The target was a LytTR family transcriptional regulator from Rhodocytophaga rosea, possibly a single domain of it: MLCLYSEEKETFVLTHDNKTYLIDLSLDKLAEQLPASLFFRANRKFIVAATIVNSMQADTYGKLLVHLKAHPKLPPNLTISRDKAPAFRQWLKR

The starting binder was a nanobody, numbered here sequentially along its chain: QVQLQESGGGLVQAGGSLRLSCAASGNSRSRLLMGWYRQAPGKEREFVAAISLSGSTHYADSVKGRFTISRDNAKNTVYLQMNSLKPEDTAVYYCASILFNYWGQGTQVTVSS

The predicted pose of the binder on its target:
């Protein structure tokens, strides 16, 4: 499992075999149910597993630019807000 | 539609073992991430263990080394082997199809001191 994302009011899971599955739950509901050790709610549009994170760097405002592993259905990077950056760093260390 | 049927709960002494089973029906996507959660009286439901369709396993810190989740894809069944049980493991254990919000009815596990 690589990530879950919202697109056009629908929720999808992307698996490691490059398959996409439609899910009838919102990302908000999934964030409540998913094991926090496995998944992190990166922003409004994405929940990520650690295995999809390639690297990260902070900007001058304290946001994290997270570079994702290359995949045709994923953006090359995501932004983590300043407020969530410490939690994201801690989650990755575990 | 998906149905989840737990079995194997019961009463056991501290230090003992139980094996829970969850028979799952439905399509293969509903089994992408299967797991066990538990809820003790007066507490919120908490994560115990999860297993992906490919067999990758994940555990809550409180059960690592004592519990083992496994699956038999031919039987569409997920198992939770619980060893070295403690009174704080007492709860109703729920099987879940995590990504699709399907839940079993729960099975009671009671660990006496």
């Amino acid at each position: 499992m690589l990530c879950l994302y919202s697109e056009e009011k629908e929720t999808f899971v992307l698996t490691h075999d490059n398959k996409t599955y439609l899910i009838d739950l919102s990302l908000d509901k999934l964030a409540e149910q998913l094991p926090a050790s496995l998944f992190f709610r990166a922003n409004r549009k994405f929940i990520v597993a650690a295995t999809i994170v390639n690297s990260m760097q902070a900007d001058t405002y304290g946001k994290l630019l997270v570079h994702l592993k290359a995949h045709p259905k994923l953006p090359p990077n995501l932004t983590i807000s300043r407020d969530k950056a410490p939690a994201f760093r801690q989650w990755l260390k575990r | 539609q998906v149905q989840l049927q737990e079995s194997g709960g019961g009463l056991v002494q501290a230090g003992g073992s139980l094996r829970l089973s969850c028979a799952a029906s439905g399509n293969s996507r509903s089994r992408l991430l299967m797991g066990w959660y538990r809820q003790a009286p007066g507490k919120e439901r908490e994560f115990v263990a999860a297993i992906s369709l490919s067999g990758s396993t994940h555990y809550a810190d409180s059960v690592k080394g004592r519990f083992t989740i496994s699956r038999d894809n031919a039987k569409n069944t997920v198992y939770l082997q619980m060893n070295s049980l403690k009174p704080e493991d007492t709860a109703v254990y729920y099987c879940a199809s995590i990504l699709f919000n399907y839940w079993g009815q729960g099975t009671q596990v009671t660990v006496s001191s």

The site was a largely hydrophobic surface of strands, loops and a helix. Initially, the binder's CDR1 lay against target Y21, CDR2 against target L38, and CDR3 across target M1, V13, I23, L25, Q33 and L34. Framework residues Y37 and F47 met target Q33 and P35, respectively. All structures and binding outcomes were predicted by a model that scores interfaces, and none was measured. Every mutation below was in the binder.

The first candidate, L33M+H58V, changed a CDR1 leucine that grazed target M1, L34 and F39 and a CDR2 histidine resting on target L38. It ranked lower than the starting design. The model could not place it reliably, so neither mutation could be singled out.

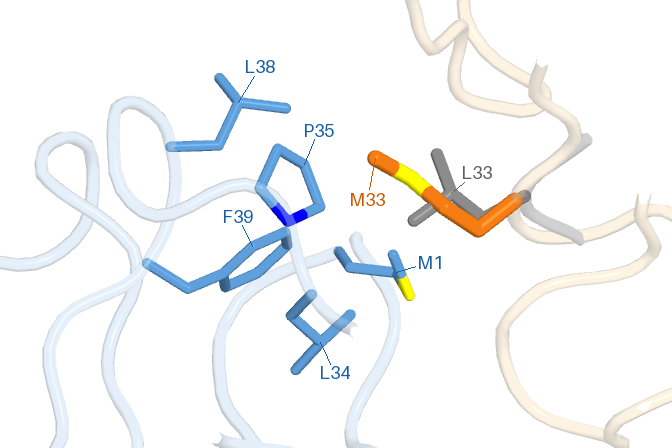
L33M near target M1, L34 and F39, with the old side chain gray, the new one orange and target residues blue. In every panel, a dashed line is a polar contact in that particular model; a bond that most other predictions lack is treated as absent in the text.

In CDR3, L99F+F100I replaced a leucine lying against target M1 and V13 and a phenylalanine against target I23. Computed binding went up, making this the current lead. F99 additionally reached target L4, L34 and F39, while I100 only brushed target L25. Binder R29 moved from target Y21 to I23, and binder I98 lost its backbone hydrogen bond to target Q33. The ring may have filled more hydrophobic space, although the change at 100 could equally have mattered.

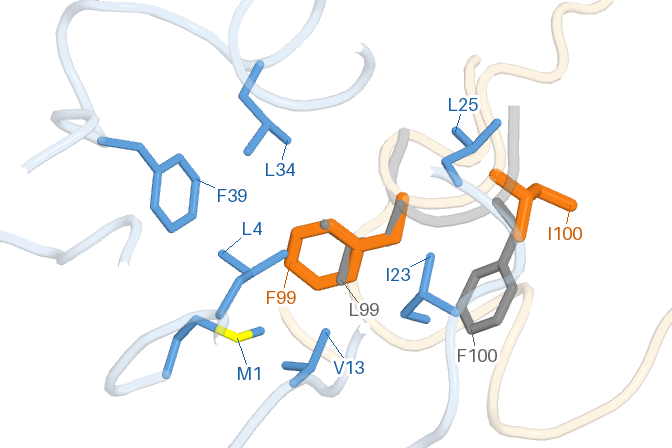
L99F+F100I among target M1, L4, V13, I23, L25, L34 and F39.

L32I+L33W+A50I altered residues contacting target Y21, F39 and, faintly, L38, respectively. The candidate scored far below the current lead and had no dependable pose. Added bulk at 33 and 50 may have crowded the interface.

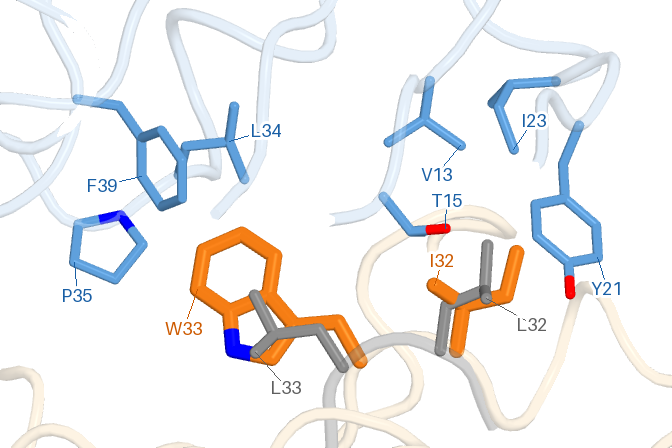
L32I+L33W near target Y21, P35 and F39.

R29K+R31L changed two CDR1 arginines. R29 hydrogen-bonded to the backbone of target L22 and leaned on I23, whereas R31 had no persistent partner. The ranking was essentially unchanged, and the current lead stayed. K29 preserved both contacts and added target Y21, while L31 remained unengaged. Lysine, also long and positively charged, appeared able to stand in for arginine.

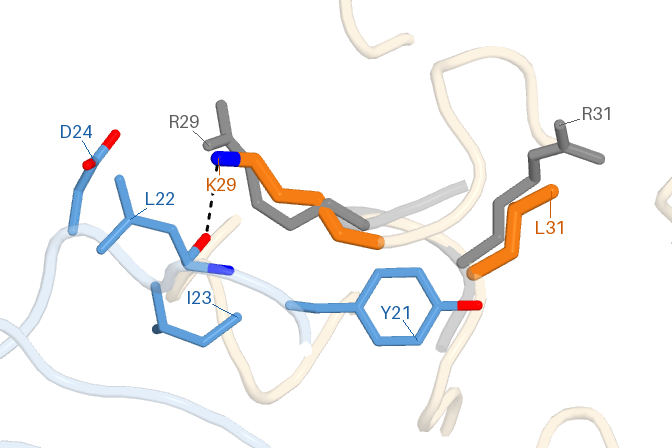
R29K+R31L beside target Y21, L22 and I23.

L32P+N101E replaced the leucine on target Y21 and a CDR3 asparagine hydrogen-bonded to target Q33. Predicted binding fell sharply, and no clear arrangement emerged. Proline may have distorted CDR1, or glutamate may have brought an unpaired charge to the interface.

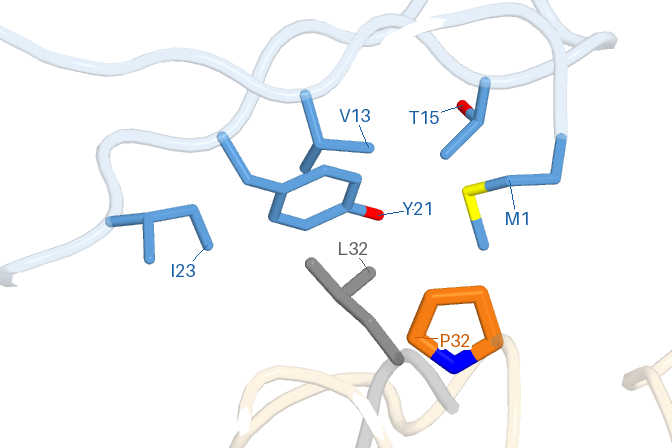
L32P near target V13, T15 and Y21.

L33A+S54G shortened the leucine against target F39 and a CDR2 serine without a lasting contact. This candidate was far inferior by the score, with an uncertain placement. Lost hydrophobic packing at 33 was plausible, though glycine could also have loosened CDR2.

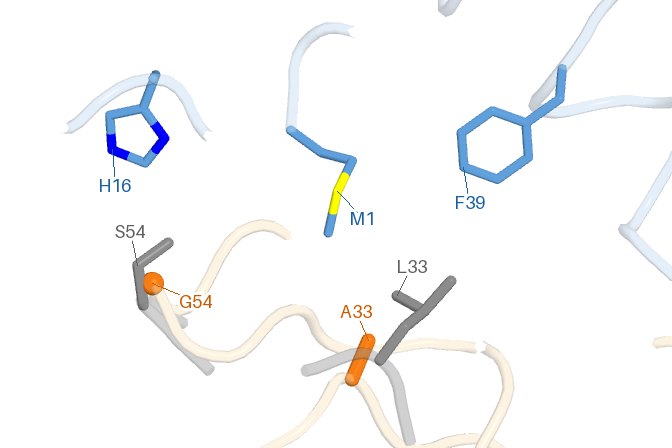
L33A+S54G overlaid on the earlier design's pose, with target M1, H16 and F39.

F99G+N101L removed the ring nestled among target M1, L4, V13, L34 and F39, along with the amide bonded to target Q33. The candidate ranked much lower and yielded no trustworthy pose. Glycine would presumably leave that hydrophobic patch unfilled, while leucine cannot form side-chain hydrogen bonds.

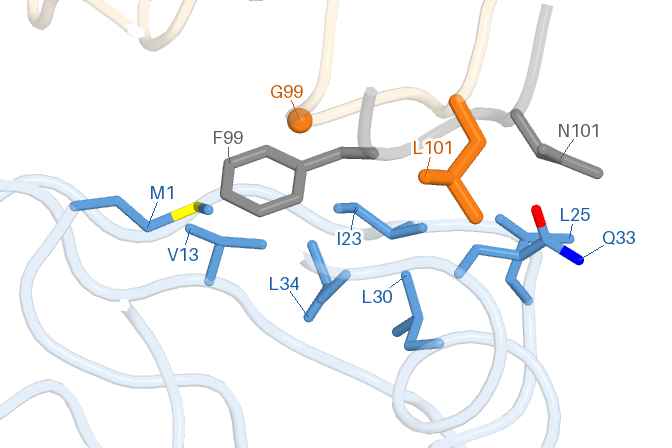
F99G+N101L near target M1, V13, Q33 and L34.

S28F+L32Y+F99W enlarged two CDR1 residues touching target Y21, the serine only lightly, and the ring in the patch around target V13. It was predicted to bind much worse. The complex was not reliably modelled, perhaps because the combined aromatic bulk exceeded the available space.

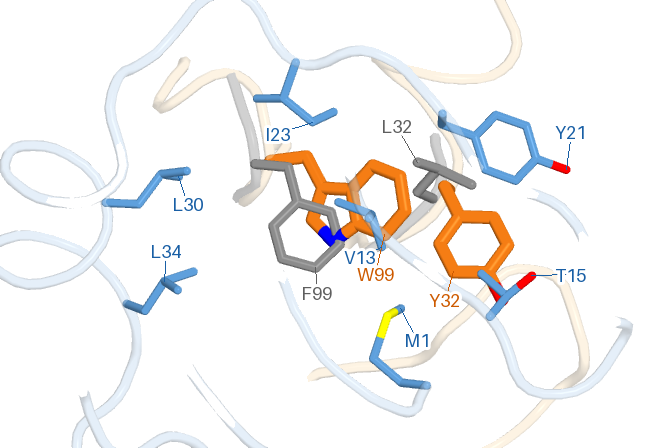
L32Y+F99W overlaid on the earlier design's pose, with target M1, V13 and Y21.

S28A+R29K+N101Q changed the serine skimming target Y21, the arginine at target L22 and I23, and the asparagine at target Q33. The candidate scored far above the current lead and replaced it. A28 still only grazed target Y21, while K29 lay against that ring and kept the backbone bond to target L22. Q101 packed against target L25 and Q33 without the former hydrogen bond. Since R29K had made little difference alongside R31L, alanine or the longer glutamine may have contributed more, but neither was isolated.

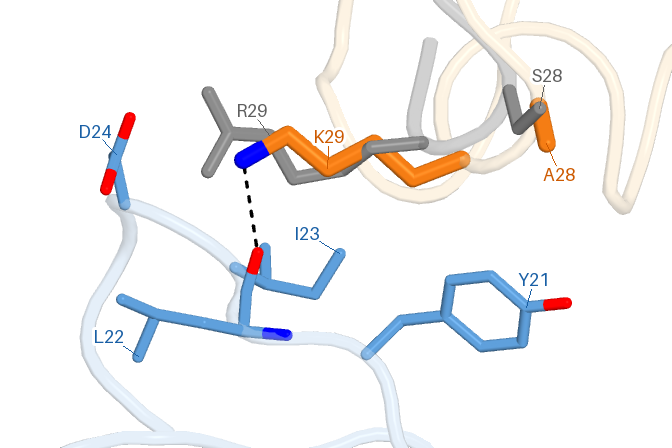
S28A+R29K beside target Y21, L22 and I23.

A28I+L33V put branched residues in place of the alanine near target Y21 and the leucine on target F39. Computed binding went down steeply. The binder shifted, with I28 pressing on target Y21 and V33 holding no stable contact. Valine may have been too short, or isoleucine may have displaced the loop.

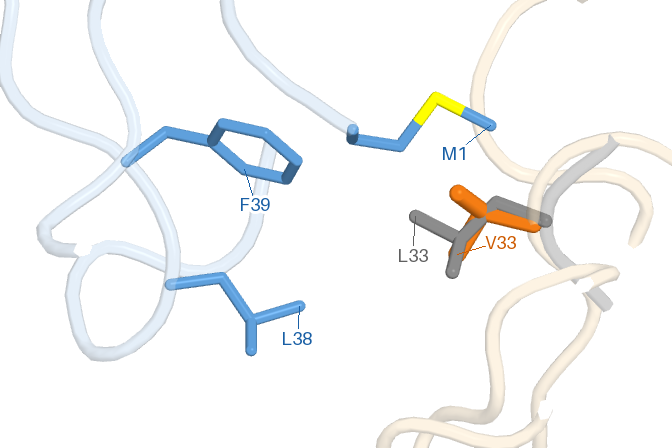
L33V near target M1, L38 and F39.

L32N+L33N+F99L changed L32, now against target M1, V13 and Y21, L33 on target F39, and the ring in the hydrophobic patch. It ranked far lower, and its position was unresolved. The polar amides were probably poor partners for this nonpolar surface.

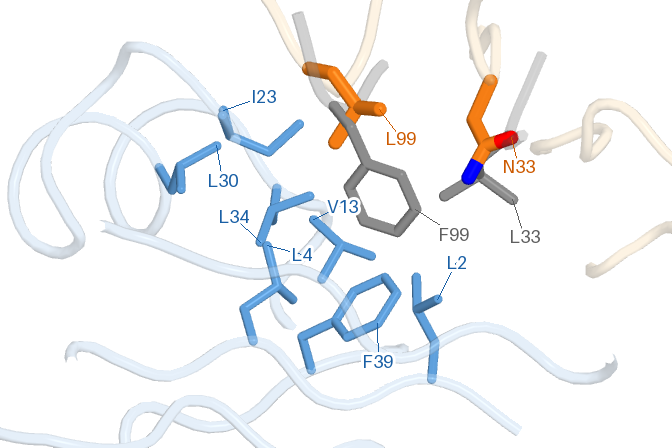
L33N+F99L near target V13, L34 and F39.

S52T+F99Q altered a CDR2 serine at the edge of target M1 and the same ring. The result was greatly inferior by the score and lacked a credible pose. Burying glutamine among hydrophobic side chains could have been costly, although threonine's effect was not separated.

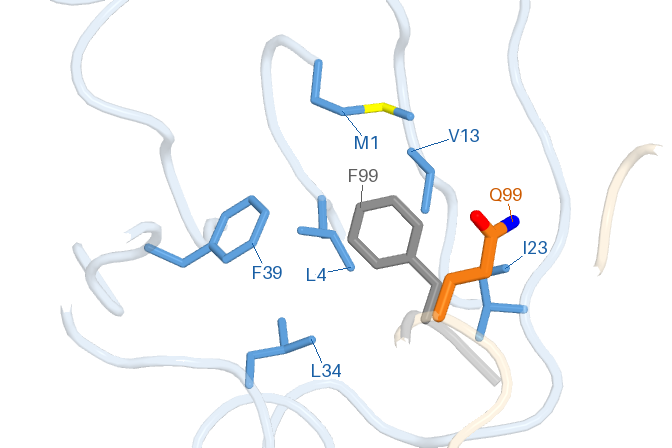
F99Q overlaid on the earlier design's pose, with target M1, L4, V13 and F39.

H58R+F99L replaced the histidine on target L38 and the phenylalanine spanning the patch. This candidate scored well below the current lead. R58 still met target L38, while L99 retained only target M1 and V13. Reduced packing or a bulky charge beside L38 could have been responsible.

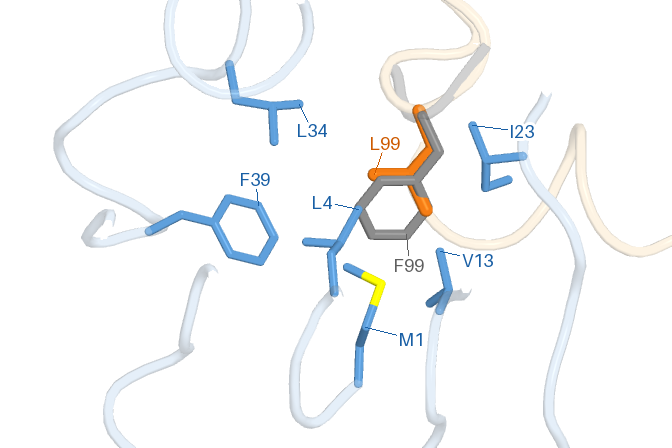
F99L among target M1, L4, V13, L34 and F39.

L33I+I98N changed the leucine on target F39 and a CDR3 isoleucine lightly touching target L34 and P35. Computed binding dropped heavily, with no settled pose. Altered branching at 33 or added polarity at 98 may have disturbed the fit.

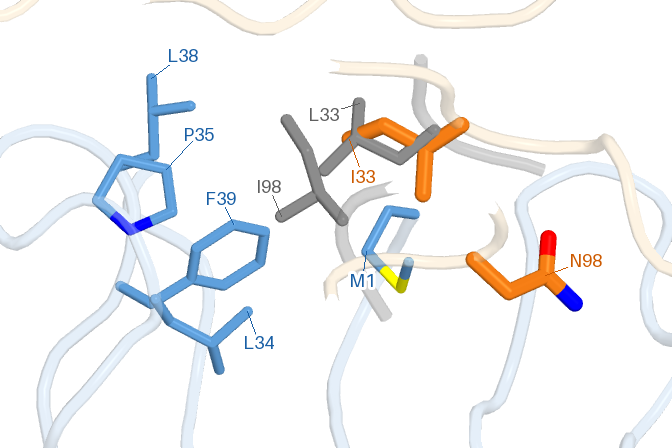
L33I+I98N near target L34, P35 and F39.

H58S+F99L again changed the histidine on target L38 and the ring in the patch. It was predicted to bind better and became the current lead. S58 kept target L38 and hydrogen-bonded to target S37. L99 lay against target M1 and I23, and binder L32 gained target T15. This candidate differed from H58R+F99L only at 58, so serine was favored over arginine there, probably for its small size and well-placed hydroxyl. Phenylalanine at 99 was evidently dispensable in this setting.

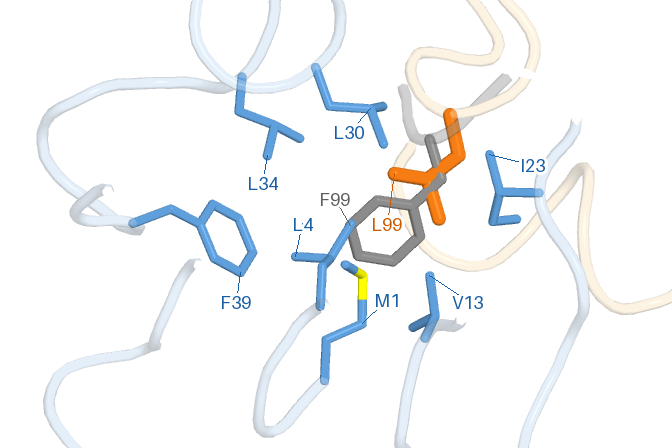
F99L near target M1, V13 and I23.

R31L+Q101L replaced the unengaged arginine and the glutamine against target L25 and Q33. The candidate ranked lower. L31 found no partner, while L101 added target K29 and L30. Some packing was gained elsewhere, but binder S58 lost its bond to target S37, and binder L99 left target I23. Those losses may have outweighed the wider hydrophobic contact.

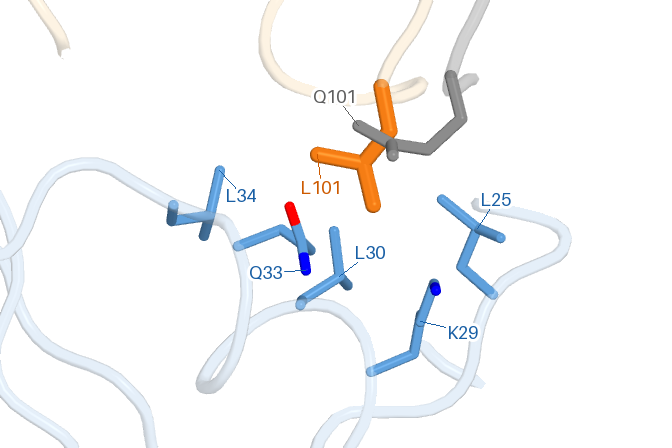
Q101L beside target L25, K29, L30 and Q33.

A28L+L33K+L99K changed residues now resting on target Y21, on target P35 and F39, and on target M1 and I23, respectively. It scored far below the current lead and could not be placed with confidence. Burying lysine charges against nonpolar residues was a likely penalty.

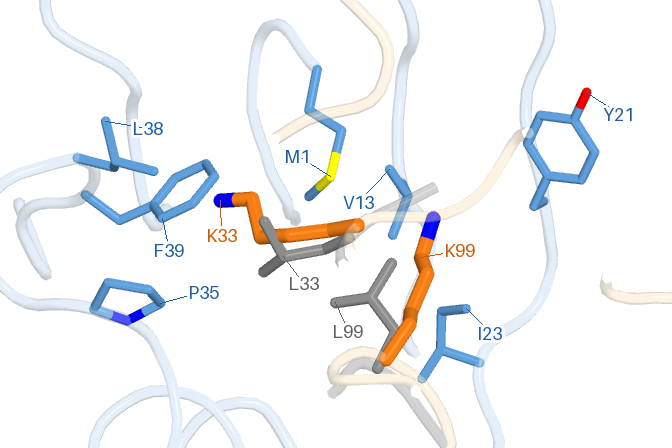
L33K+L99K overlaid on the earlier design's pose, with target M1, I23, P35 and F39.

S54L+T57W enlarged a CDR2 serine grazing target M1 and H16 and a threonine grazing target L38. Computed binding went down. L54 packed against target H16, W57 remained marginal, and binder Y37 gained a hydrogen bond to the backbone of target Q33. These contacts did not explain the decline.

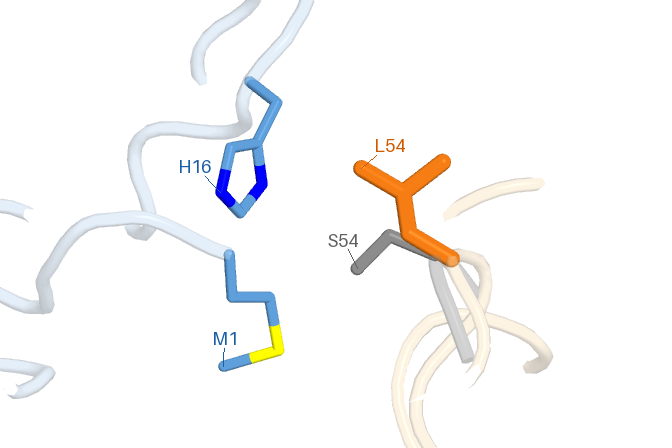
S54L beside target M1 and H16.

The best design overall was therefore the lead established by H58S+F99L. It carried S28A+R29K+H58S+F100I+N101Q, with position 99 back to leucine, and ranked far above the start with a confidently predicted interface: QVQLQESGGGLVQAGGSLRLSCAASGNAKSRLLMGWYRQAPGKEREFVAAISLSGSTSYADSVKGRFTISRDNAKNTVYLQMNSLKPEDTAVYYCASILIQYWGQGTQVTVSS

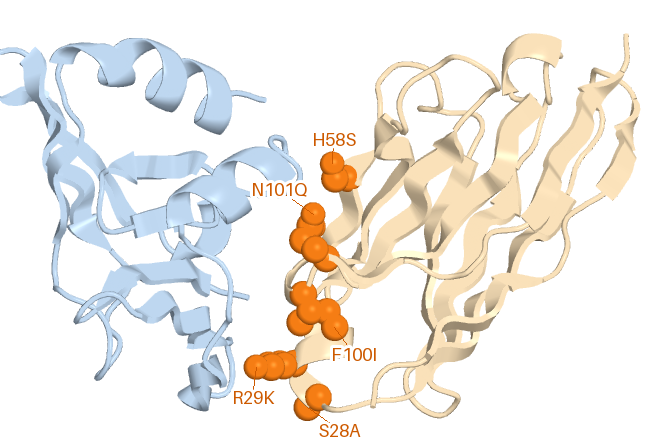
The final complex, with the target pale blue, the binder pale orange and side chains differing from the start as orange spheres.

For this target, the predictions favored a hydrophobic center of moderately sized side chains. On the binder, this meant L32 against target M1, T15 and Y21, L33 against target P35 and F39, and leucine or phenylalanine at 99 near target M1. Binder F47 and A50 completed the packing on target P35. Around that center, the preferred binder had a small A28 beside target Y21, a long basic residue at 29 bonding to the backbone of target L22, a small hydroxyl at 58 reaching target S37, and Q101 against target L25 and Q33.

The predictions argued against replacing either CDR1 leucine, placing glycine, tryptophan or a polar or charged residue at 99, and putting arginine at 58. Extra hydrophobic contact at the rim did not by itself secure a higher rank. Because mutations were tested in combination, most of these preferences remained inferences about individual positions.